# Designing a minibinder against UPF0251 protein DCS05_03080

Target, UPF0251 protein DCS05_03080 from Nitrospirota: MPRTKKPRKCGCPFRGKAFKPTGIPLAEIGHVSLSRDELEALKLCDLDGLTQEEAGGRMGVSRGTVQRILTAARGKVAAALVKGSALIFEDKH

Starting binder and first baseline: SLESVEYELEDKNKDKDKDKDKYILKLTLRFKNGIPPPSYEPEGGDSKIISKMMAKTAINAVKELQ

Predicted starting complex, target first:
Amino acid sequence: MPRTKKPRKCGCPFRGKAFKPTGIPLAEIGHVSLSRDELEALKLCDLDGLTQEEAGGRMGVSRGTVQRILTAARGKVAAALVKGSALIFEDKH
Amino acid sequence: SLESVEYELEDKNKDKDKDKDKYILKLTLRFKNGIPPPSYEPEGGDSKIISKMMAKTAINAVKELQ
Repeated sequence: MPRTKKPRKCGCPFRGKAFKPTGIPLAEIGHVSLSRDELEALKLCDLDGLTQEEAGGRMGVSRGTVQRILTAARGKVAAALVKGSALIFEDKH
Repeated sequence: SLESVEYELEDKNKDKDKDKDKYILKLTLRFKNGIPPPSYEPEGGDSKIISKMMAKTAINAVKELQ
């Protein structure tokens, strides 16, 4: 299939953002980073409700790879919430 | 230590006039020692989408522990 022109606007609203406890300066709390792949898996599966197979198709990886990424990302979120750490949404490279 | 997650997504924007384009996610995290959980907020970005995703991810993370 011919390629279509690529939107130049970033499609990820999470890039360079964070999710943190209120009322505490970011410099005073621990940081947990979510990589681009982790954020994409969370968005596709947890936010958008795609199956892991569908997310794998979107990400260009296997379903098993999505499962591994998703498990790691969810573990990071849970750990951050337990410790009161900030979640840093990486801008990737 | 983390036993369950309940959440409340509260829409704070459009309250009066504008520009409180902010959603507050209140998580009820149950810890065995009873320490009160912090409230979380997004920083920089679409606060509704970030808060919604984080709440759903937290719920799914707890489910995987069960």

All structures and binding effects described here are computed, not measured.

## p.Ser39Asn, p.Ile49Ala, p.Ile50Phe and p.Ala61Asp

How does a candidate with one strand and three helix replacements fare?

Prediction: It underperforms heavily in silico, with no reliable placement on the target. In the baseline, both isoleucines contact target Phe14, Ala61 meets target Arg74, and Ser39 pairs with the target backbone at Thr22. Disturbed helix packing is plausible, but no single replacement can be blamed.

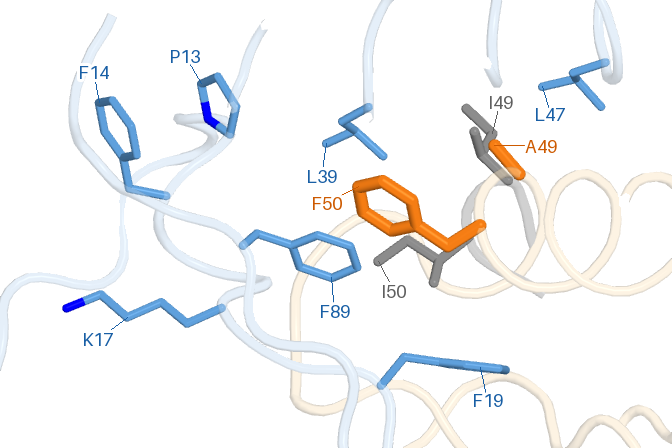
p.Ile50Phe and p.Ile49Ala near target Phe14 and Phe19, with old side chains gray, new ones orange and target residues blue. Only one of the repeated predictions is pictured each time, with dashes for its possible hydrogen bonds; some don't hold up in repeat predictions, and the text doesn't count them.

## p.Ala58Glu

What happens when this helix alanine becomes glutamate?

Prediction: Predicted binding is far weaker, and no dependable complex emerges. Binder Ala58 only grazes target Val77 and Leu81. Glutamate probably forces bulk and charge into a tight, nonpolar space.

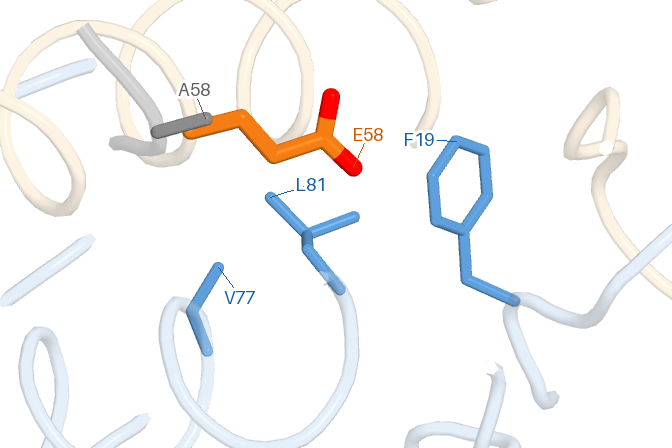
p.Ala58Glu beside target Phe19, Val77 and Leu81.

## p.Tyr40Ala and p.Thr57Leu

What follows from alanine in the third strand and leucine in the helix?

Prediction: The pair is predicted to be severely damaging, leaving the binder's placement uncertain. Binder Tyr40 lies against target Phe19, Pro21 and Leu81 and hydrogen-bonds to the target backbone at Ala80 and Ser85. Binder Thr57 hydrogen-bonds to target Asp46. Neither new side chain can make these bonds, so either loss could matter.

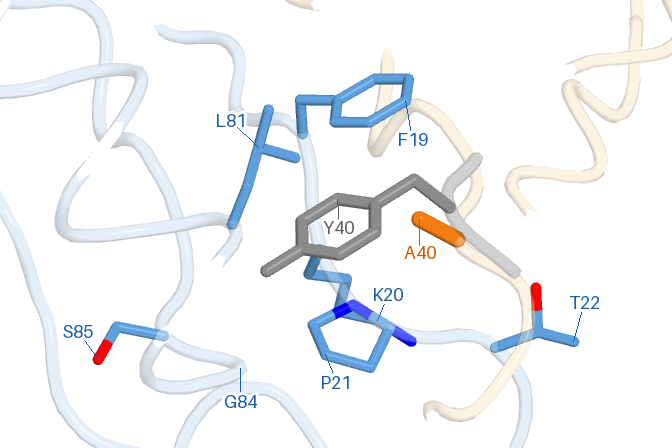
p.Tyr40Ala among target Phe19, Pro21, Leu81 and Ser85.

## p.Pro42Ala

Does alanine or proline better suit this third-strand position?

Prediction: Alanine comes out ahead in the prediction, and this candidate becomes the baseline. Proline rests on target Phe19, whereas alanine only brushes it. Elsewhere, binder Ile24 gains contact with target Thr22, binder Asp46 meets target Phe14, and binder Gly44 forms a backbone hydrogen bond to target Lys17. Removing proline's rigid ring may let the strand and following loop settle more comfortably.

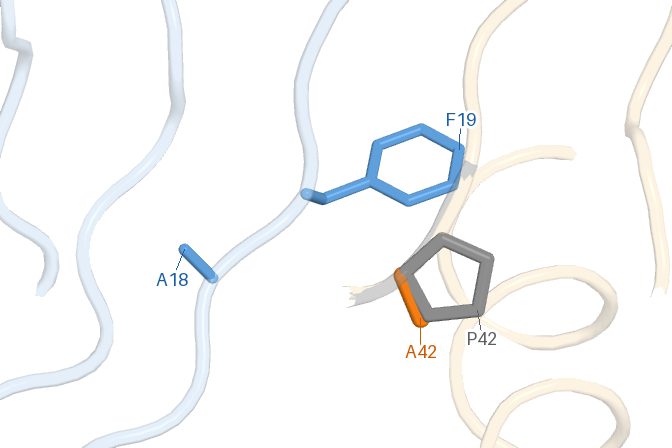
p.Pro42Ala beside target Ala18 and Phe19.

## p.Tyr40Asn

How does asparagine compare with the strand's tyrosine?

Prediction: It falls far behind in the prediction, and the complex cannot be modelled with confidence. Asparagine can hydrogen-bond, but is probably too short to cover target Phe19, Pro21 and Leu81 while reaching the backbone as tyrosine does.

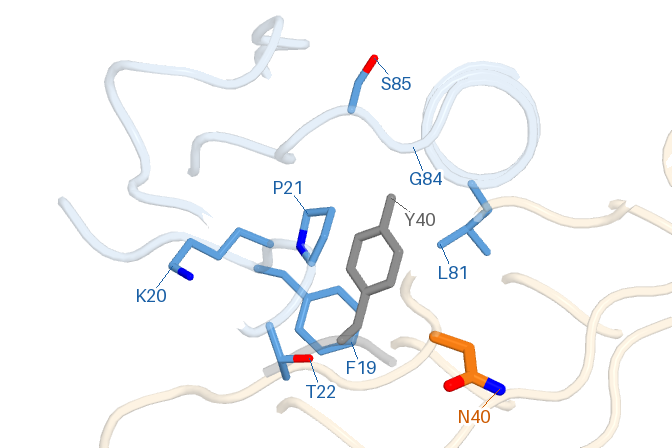
p.Tyr40Asn, overlaid on the baseline pose, near target Phe19, Pro21 and Leu81.

## p.Ala58Gly and p.Glu64Arg

What do glycine and arginine do in the helix?

Prediction: Together they are predicted to be very harmful, yielding no trustworthy arrangement. Arginine puts a positive charge where binder Glu64 forms a salt bridge with target Arg74. Glycine removes a methyl group near target Leu81 and may loosen the helix. Their effects cannot be separated here.

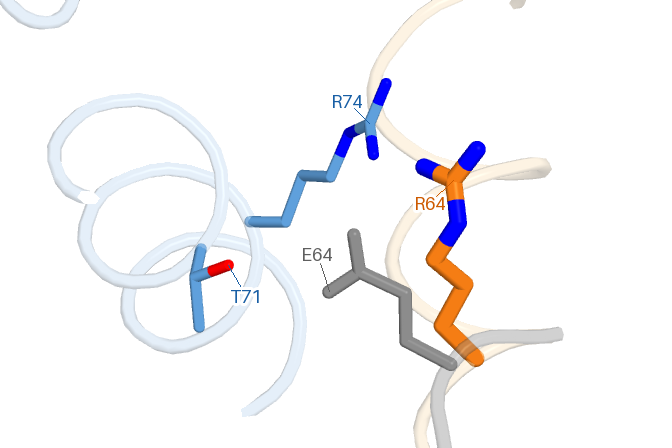
p.Glu64Arg, overlaid on the baseline pose, near target Thr71 and Arg74.

## p.Asp46Thr

How does threonine compare with aspartate in the binder's loop?

Prediction: Predicted binding is weaker. Binder Asp46 contacts target Phe14 and forms a salt bridge with target Lys17, while threonine merely skims target Pro13 and Lys17. The hydrogen bond from binder Gly44 also disappears, suggesting that the charge pair helps position this loop.

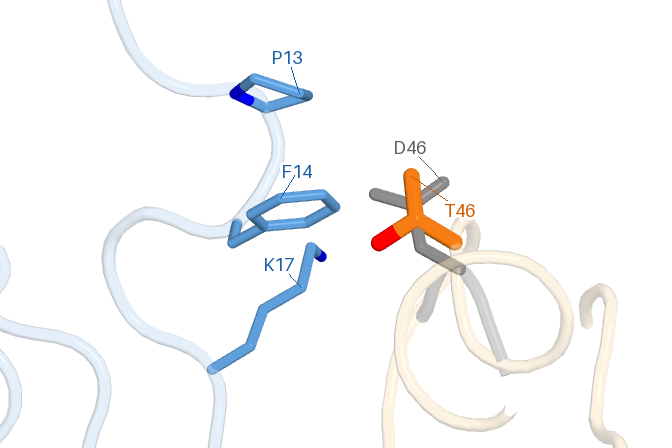
p.Asp46Thr near target Pro13, Phe14 and Lys17.

## p.Ile50Ala and p.Met54Ala

What comes of placing two alanines a helical turn apart?

Prediction: The candidate underperforms badly in silico and has no convincing bound position. Between them, binder Ile50 and Met54 cover target Phe14, Phe19, Val77 and Phe89. Two methyl groups likely leave this hydrophobic surface poorly filled.

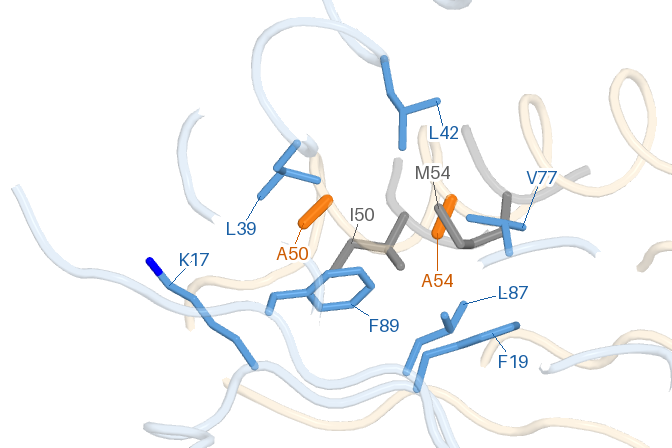
p.Ile50Ala and p.Met54Ala facing target Phe19, Val77 and Phe89.

## p.Ser39Ala, p.Gly44Ser, p.Ile50Met and p.Ala58Glu

How do these strand, loop and helix replacements combine?

Prediction: They are predicted to be highly damaging, and the binding geometry is unresolved. Glutamate at binder position 58, near target Leu81, gives a similar result alone and may suffice here. Little can be inferred about the other three.

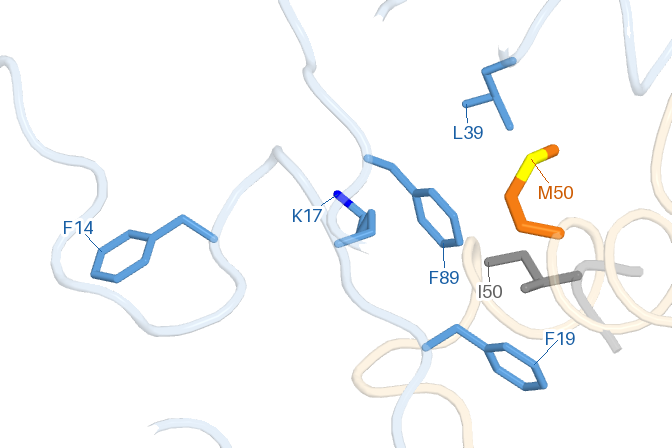
p.Ile50Met near target Phe14, Phe19 and Phe89.

## p.Glu41Tyr and p.Ile50Gln

What is the effect of tyrosine in the strand with glutamine in the helix?

Prediction: The pair comes out behind in the prediction. Binder Tyr41 keeps the backbone bond to target Lys20 but loses the salt bridge. Binder Gln50 still meets target Phe14 and Phe89, though no longer Lys17 or Phe19, and binder Asp46 loses its packing too. A polar amide may be a poor match for these aromatic rings.

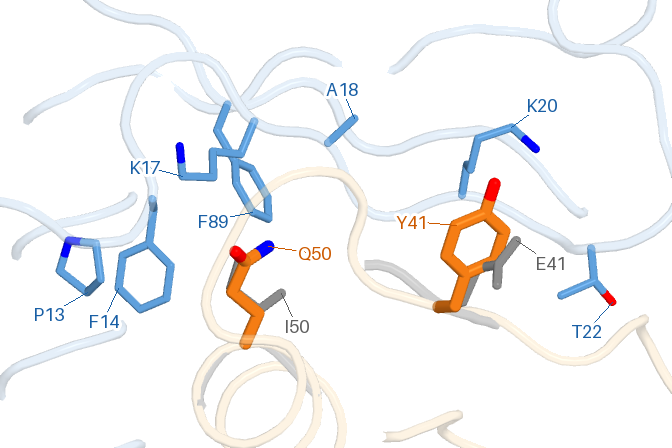
p.Glu41Tyr and p.Ile50Gln with target Phe14, Lys20, Thr22 and Phe89.

## p.Pro36Arg, p.Glu41Arg, p.Gly44Ser and p.Ser51Val

How do two strand arginines, a loop serine and a helix valine fare?

Prediction: The combination outperforms in silico and becomes the baseline. Binder Arg36 adds a hydrogen bond to the backbone of target Val82, where proline has no lasting contact. Binder Arg41 keeps its backbone pairing with target Lys20, despite bringing like charges together. Ser44 gives up the binder's backbone bond to target Lys17, Val51 stays marginal to target Phe19, and some packing elsewhere lapses. The new arginine bond may offset these costs, but no candidate isolates it.

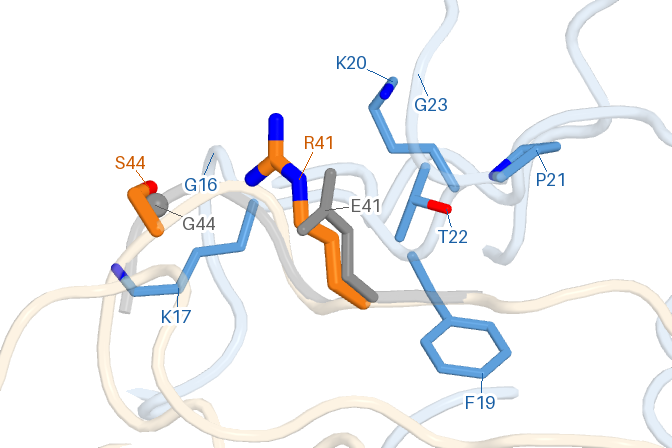
p.Glu41Arg and p.Gly44Ser near target Gly16, Lys17, Lys20 and Thr22.

## p.Tyr40Glu, p.Asp46Arg, p.Lys56Gln and p.Ala58Gly

What results from three charge changes and a helix glycine?

Prediction: Predicted binding is much weaker, with no credible docked structure. Trading the binder's Tyr40 ring for a charge beside target Phe19 and Leu81 is a likely cause. Replacing binder Lys56, which lies against target Asp46, could also contribute, as could the other changes.

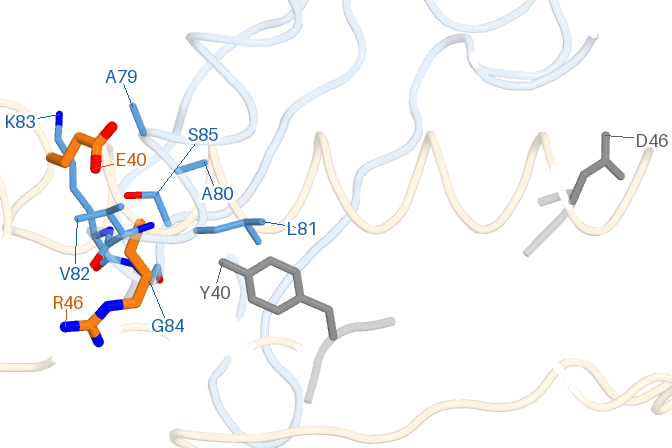
p.Tyr40Glu and p.Asp46Arg, overlaid on the baseline pose, with target Ala79 through Ser85.

## p.Pro38Leu and p.Met54Phe

What do leucine in the strand and phenylalanine in the helix change?

Prediction: They are predicted to be advantageous, and both join the baseline. Binder Leu38 reaches target Leu81, where the proline makes no consistent contact. Binder Phe54 keeps methionine's contacts with target Phe19, Val77 and Phe89 and adds Leu34 and Leu87. Binder Leu27 and Arg36 also engage target Leu81, though a few other contacts fade. Fuller hydrophobic packing probably explains the gain, with either replacement potentially responsible.

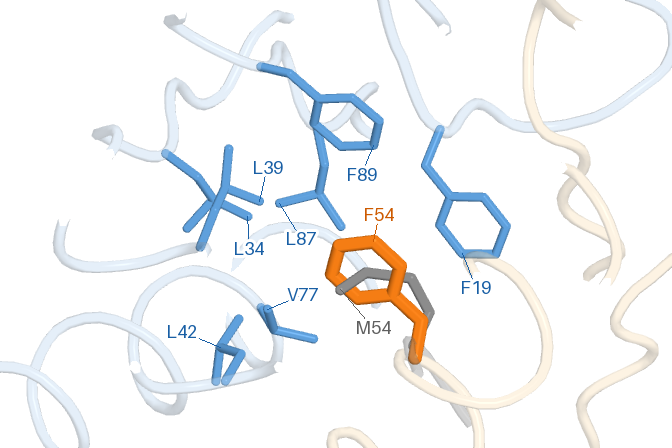
p.Met54Phe among target Phe19, Leu34, Val77, Leu87 and Phe89.

## p.Ser44Glu

Does serine or glutamate better suit this loop position?

Prediction: Glutamate is predicted to be tolerated, with about the same result, so the baseline keeps serine. Serine grazes target Gly16, and glutamate only skirts target Arg15, Gly16 and Lys17. It forms no salt bridge, which may explain why the nearby positive charges bring no benefit.

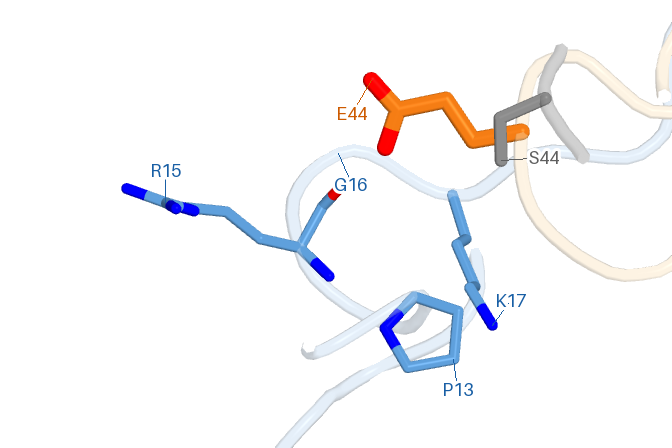
p.Ser44Glu near target Arg15, Gly16 and Lys17.

## p.Leu25Arg, p.Leu27Asn, p.Arg41Glu and p.Ala42Thr

How does the binder respond to four replacements across two strands?

Prediction: The candidate lands far behind in the prediction, without a reliable bound model. Binder Leu25 and Leu27 cover target Phe19 and Leu81 respectively, surfaces ill suited to charged or polar groups. That mismatch may outweigh any renewed attraction between binder Glu41 and target Lys20.

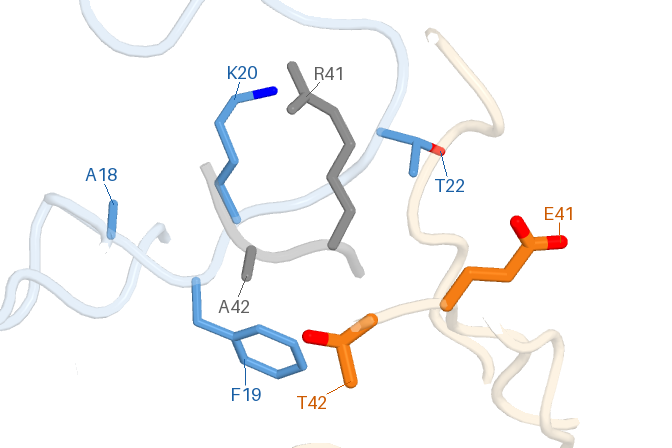
p.Arg41Glu and p.Ala42Thr, overlaid on the baseline pose, near target Ala18, Phe19 and Lys20.

## p.Ser39Ala, p.Glu43Trp, p.Lys52Gln and p.Glu64Arg

What is the net effect of these changes to strand, loop and helix?

Prediction: The set is predicted to be harmful. Binder Ala39 and Trp43 preserve backbone bonds to target Thr22 and Ala18, and the tryptophan also reaches target Leu26. Binder Gln52, like lysine, hardly meets target Leu47. Binder Arg64 contacts target Thr71 but forfeits the salt bridge to target Arg74, a plausible source of the decline.

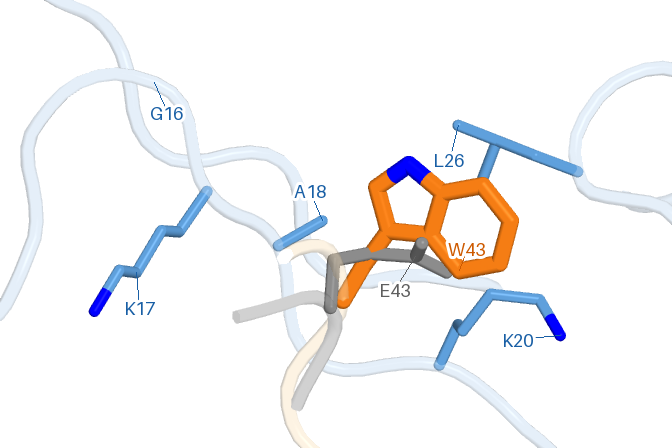
p.Glu43Trp beside target Ala18, Lys20 and Leu26.

## p.Leu2Phe, p.Tyr40His, p.Asp46Leu and p.Phe54Trp

How do three new aromatic side chains and a loop leucine fare?

Prediction: They underperform sharply in silico, and no placement is convincing. Histidine may miss the bonds that binder Tyr40 makes to target Ala80 and Ser85, while tryptophan may overfill the pocket around binder Phe54. The loop replacements, near target Val82 and Pro13, have no separate test.

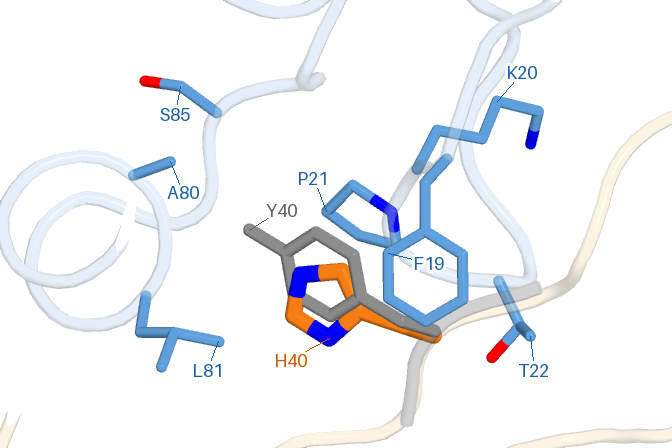
p.Tyr40His among target Phe19, Pro21, Ala80, Leu81 and Ser85.

## p.Pro36Arg, p.Pro38Leu, p.Glu41Arg, p.Pro42Ala, p.Gly44Ser, p.Ser51Val and p.Met54Phe

The best design carries these seven replacements and comes out far ahead of the start in the prediction, with a confidently modelled interface.

Final binder: SLESVEYELEDKNKDKDKDKDKYILKLTLRFKNGIRPLSYRAESGDSKIIVKMFAKTAINAVKELQ

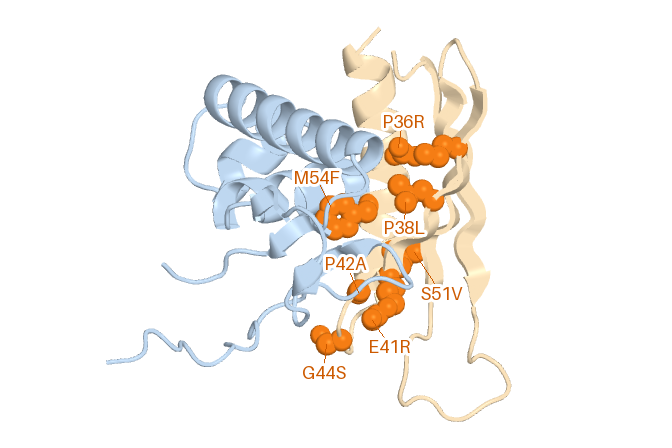
The final complex, with the target pale blue, the binder pale orange and changed side chains as orange spheres.

## What this target wants from a binder

The predictions favor a binder backbone that pairs with target Thr22, Lys20 and Ala18 through positions 39, 41 and 43, with Tyr40 supplying both a ring and hydrogen bonds. Alanine is preferred to proline at binder position 42. Arg36 and Leu38 also replace prolines in favored candidates, though only in combinations.

On the helix, the predictions favor hydrophobic Ile50, Met53 and Phe54 over the target's Phe14, Phe19 and Phe89 patch. Binder Thr57 and Asn60 hydrogen-bond to target Asp46, and acidic Glu64 pairs with target Arg74. Binder leucines 25, 27 and 29 add nonpolar cover over target Phe19 and Leu81.

Single replacements argue against asparagine at binder position 40, glutamate at 58 and, in the loop tested, threonine at 46. Combined replacements suggest, less firmly, avoiding small side chains at 50 and 54, polar ones at 25, 27 and 50, glycine at 58 and positive charge at 64.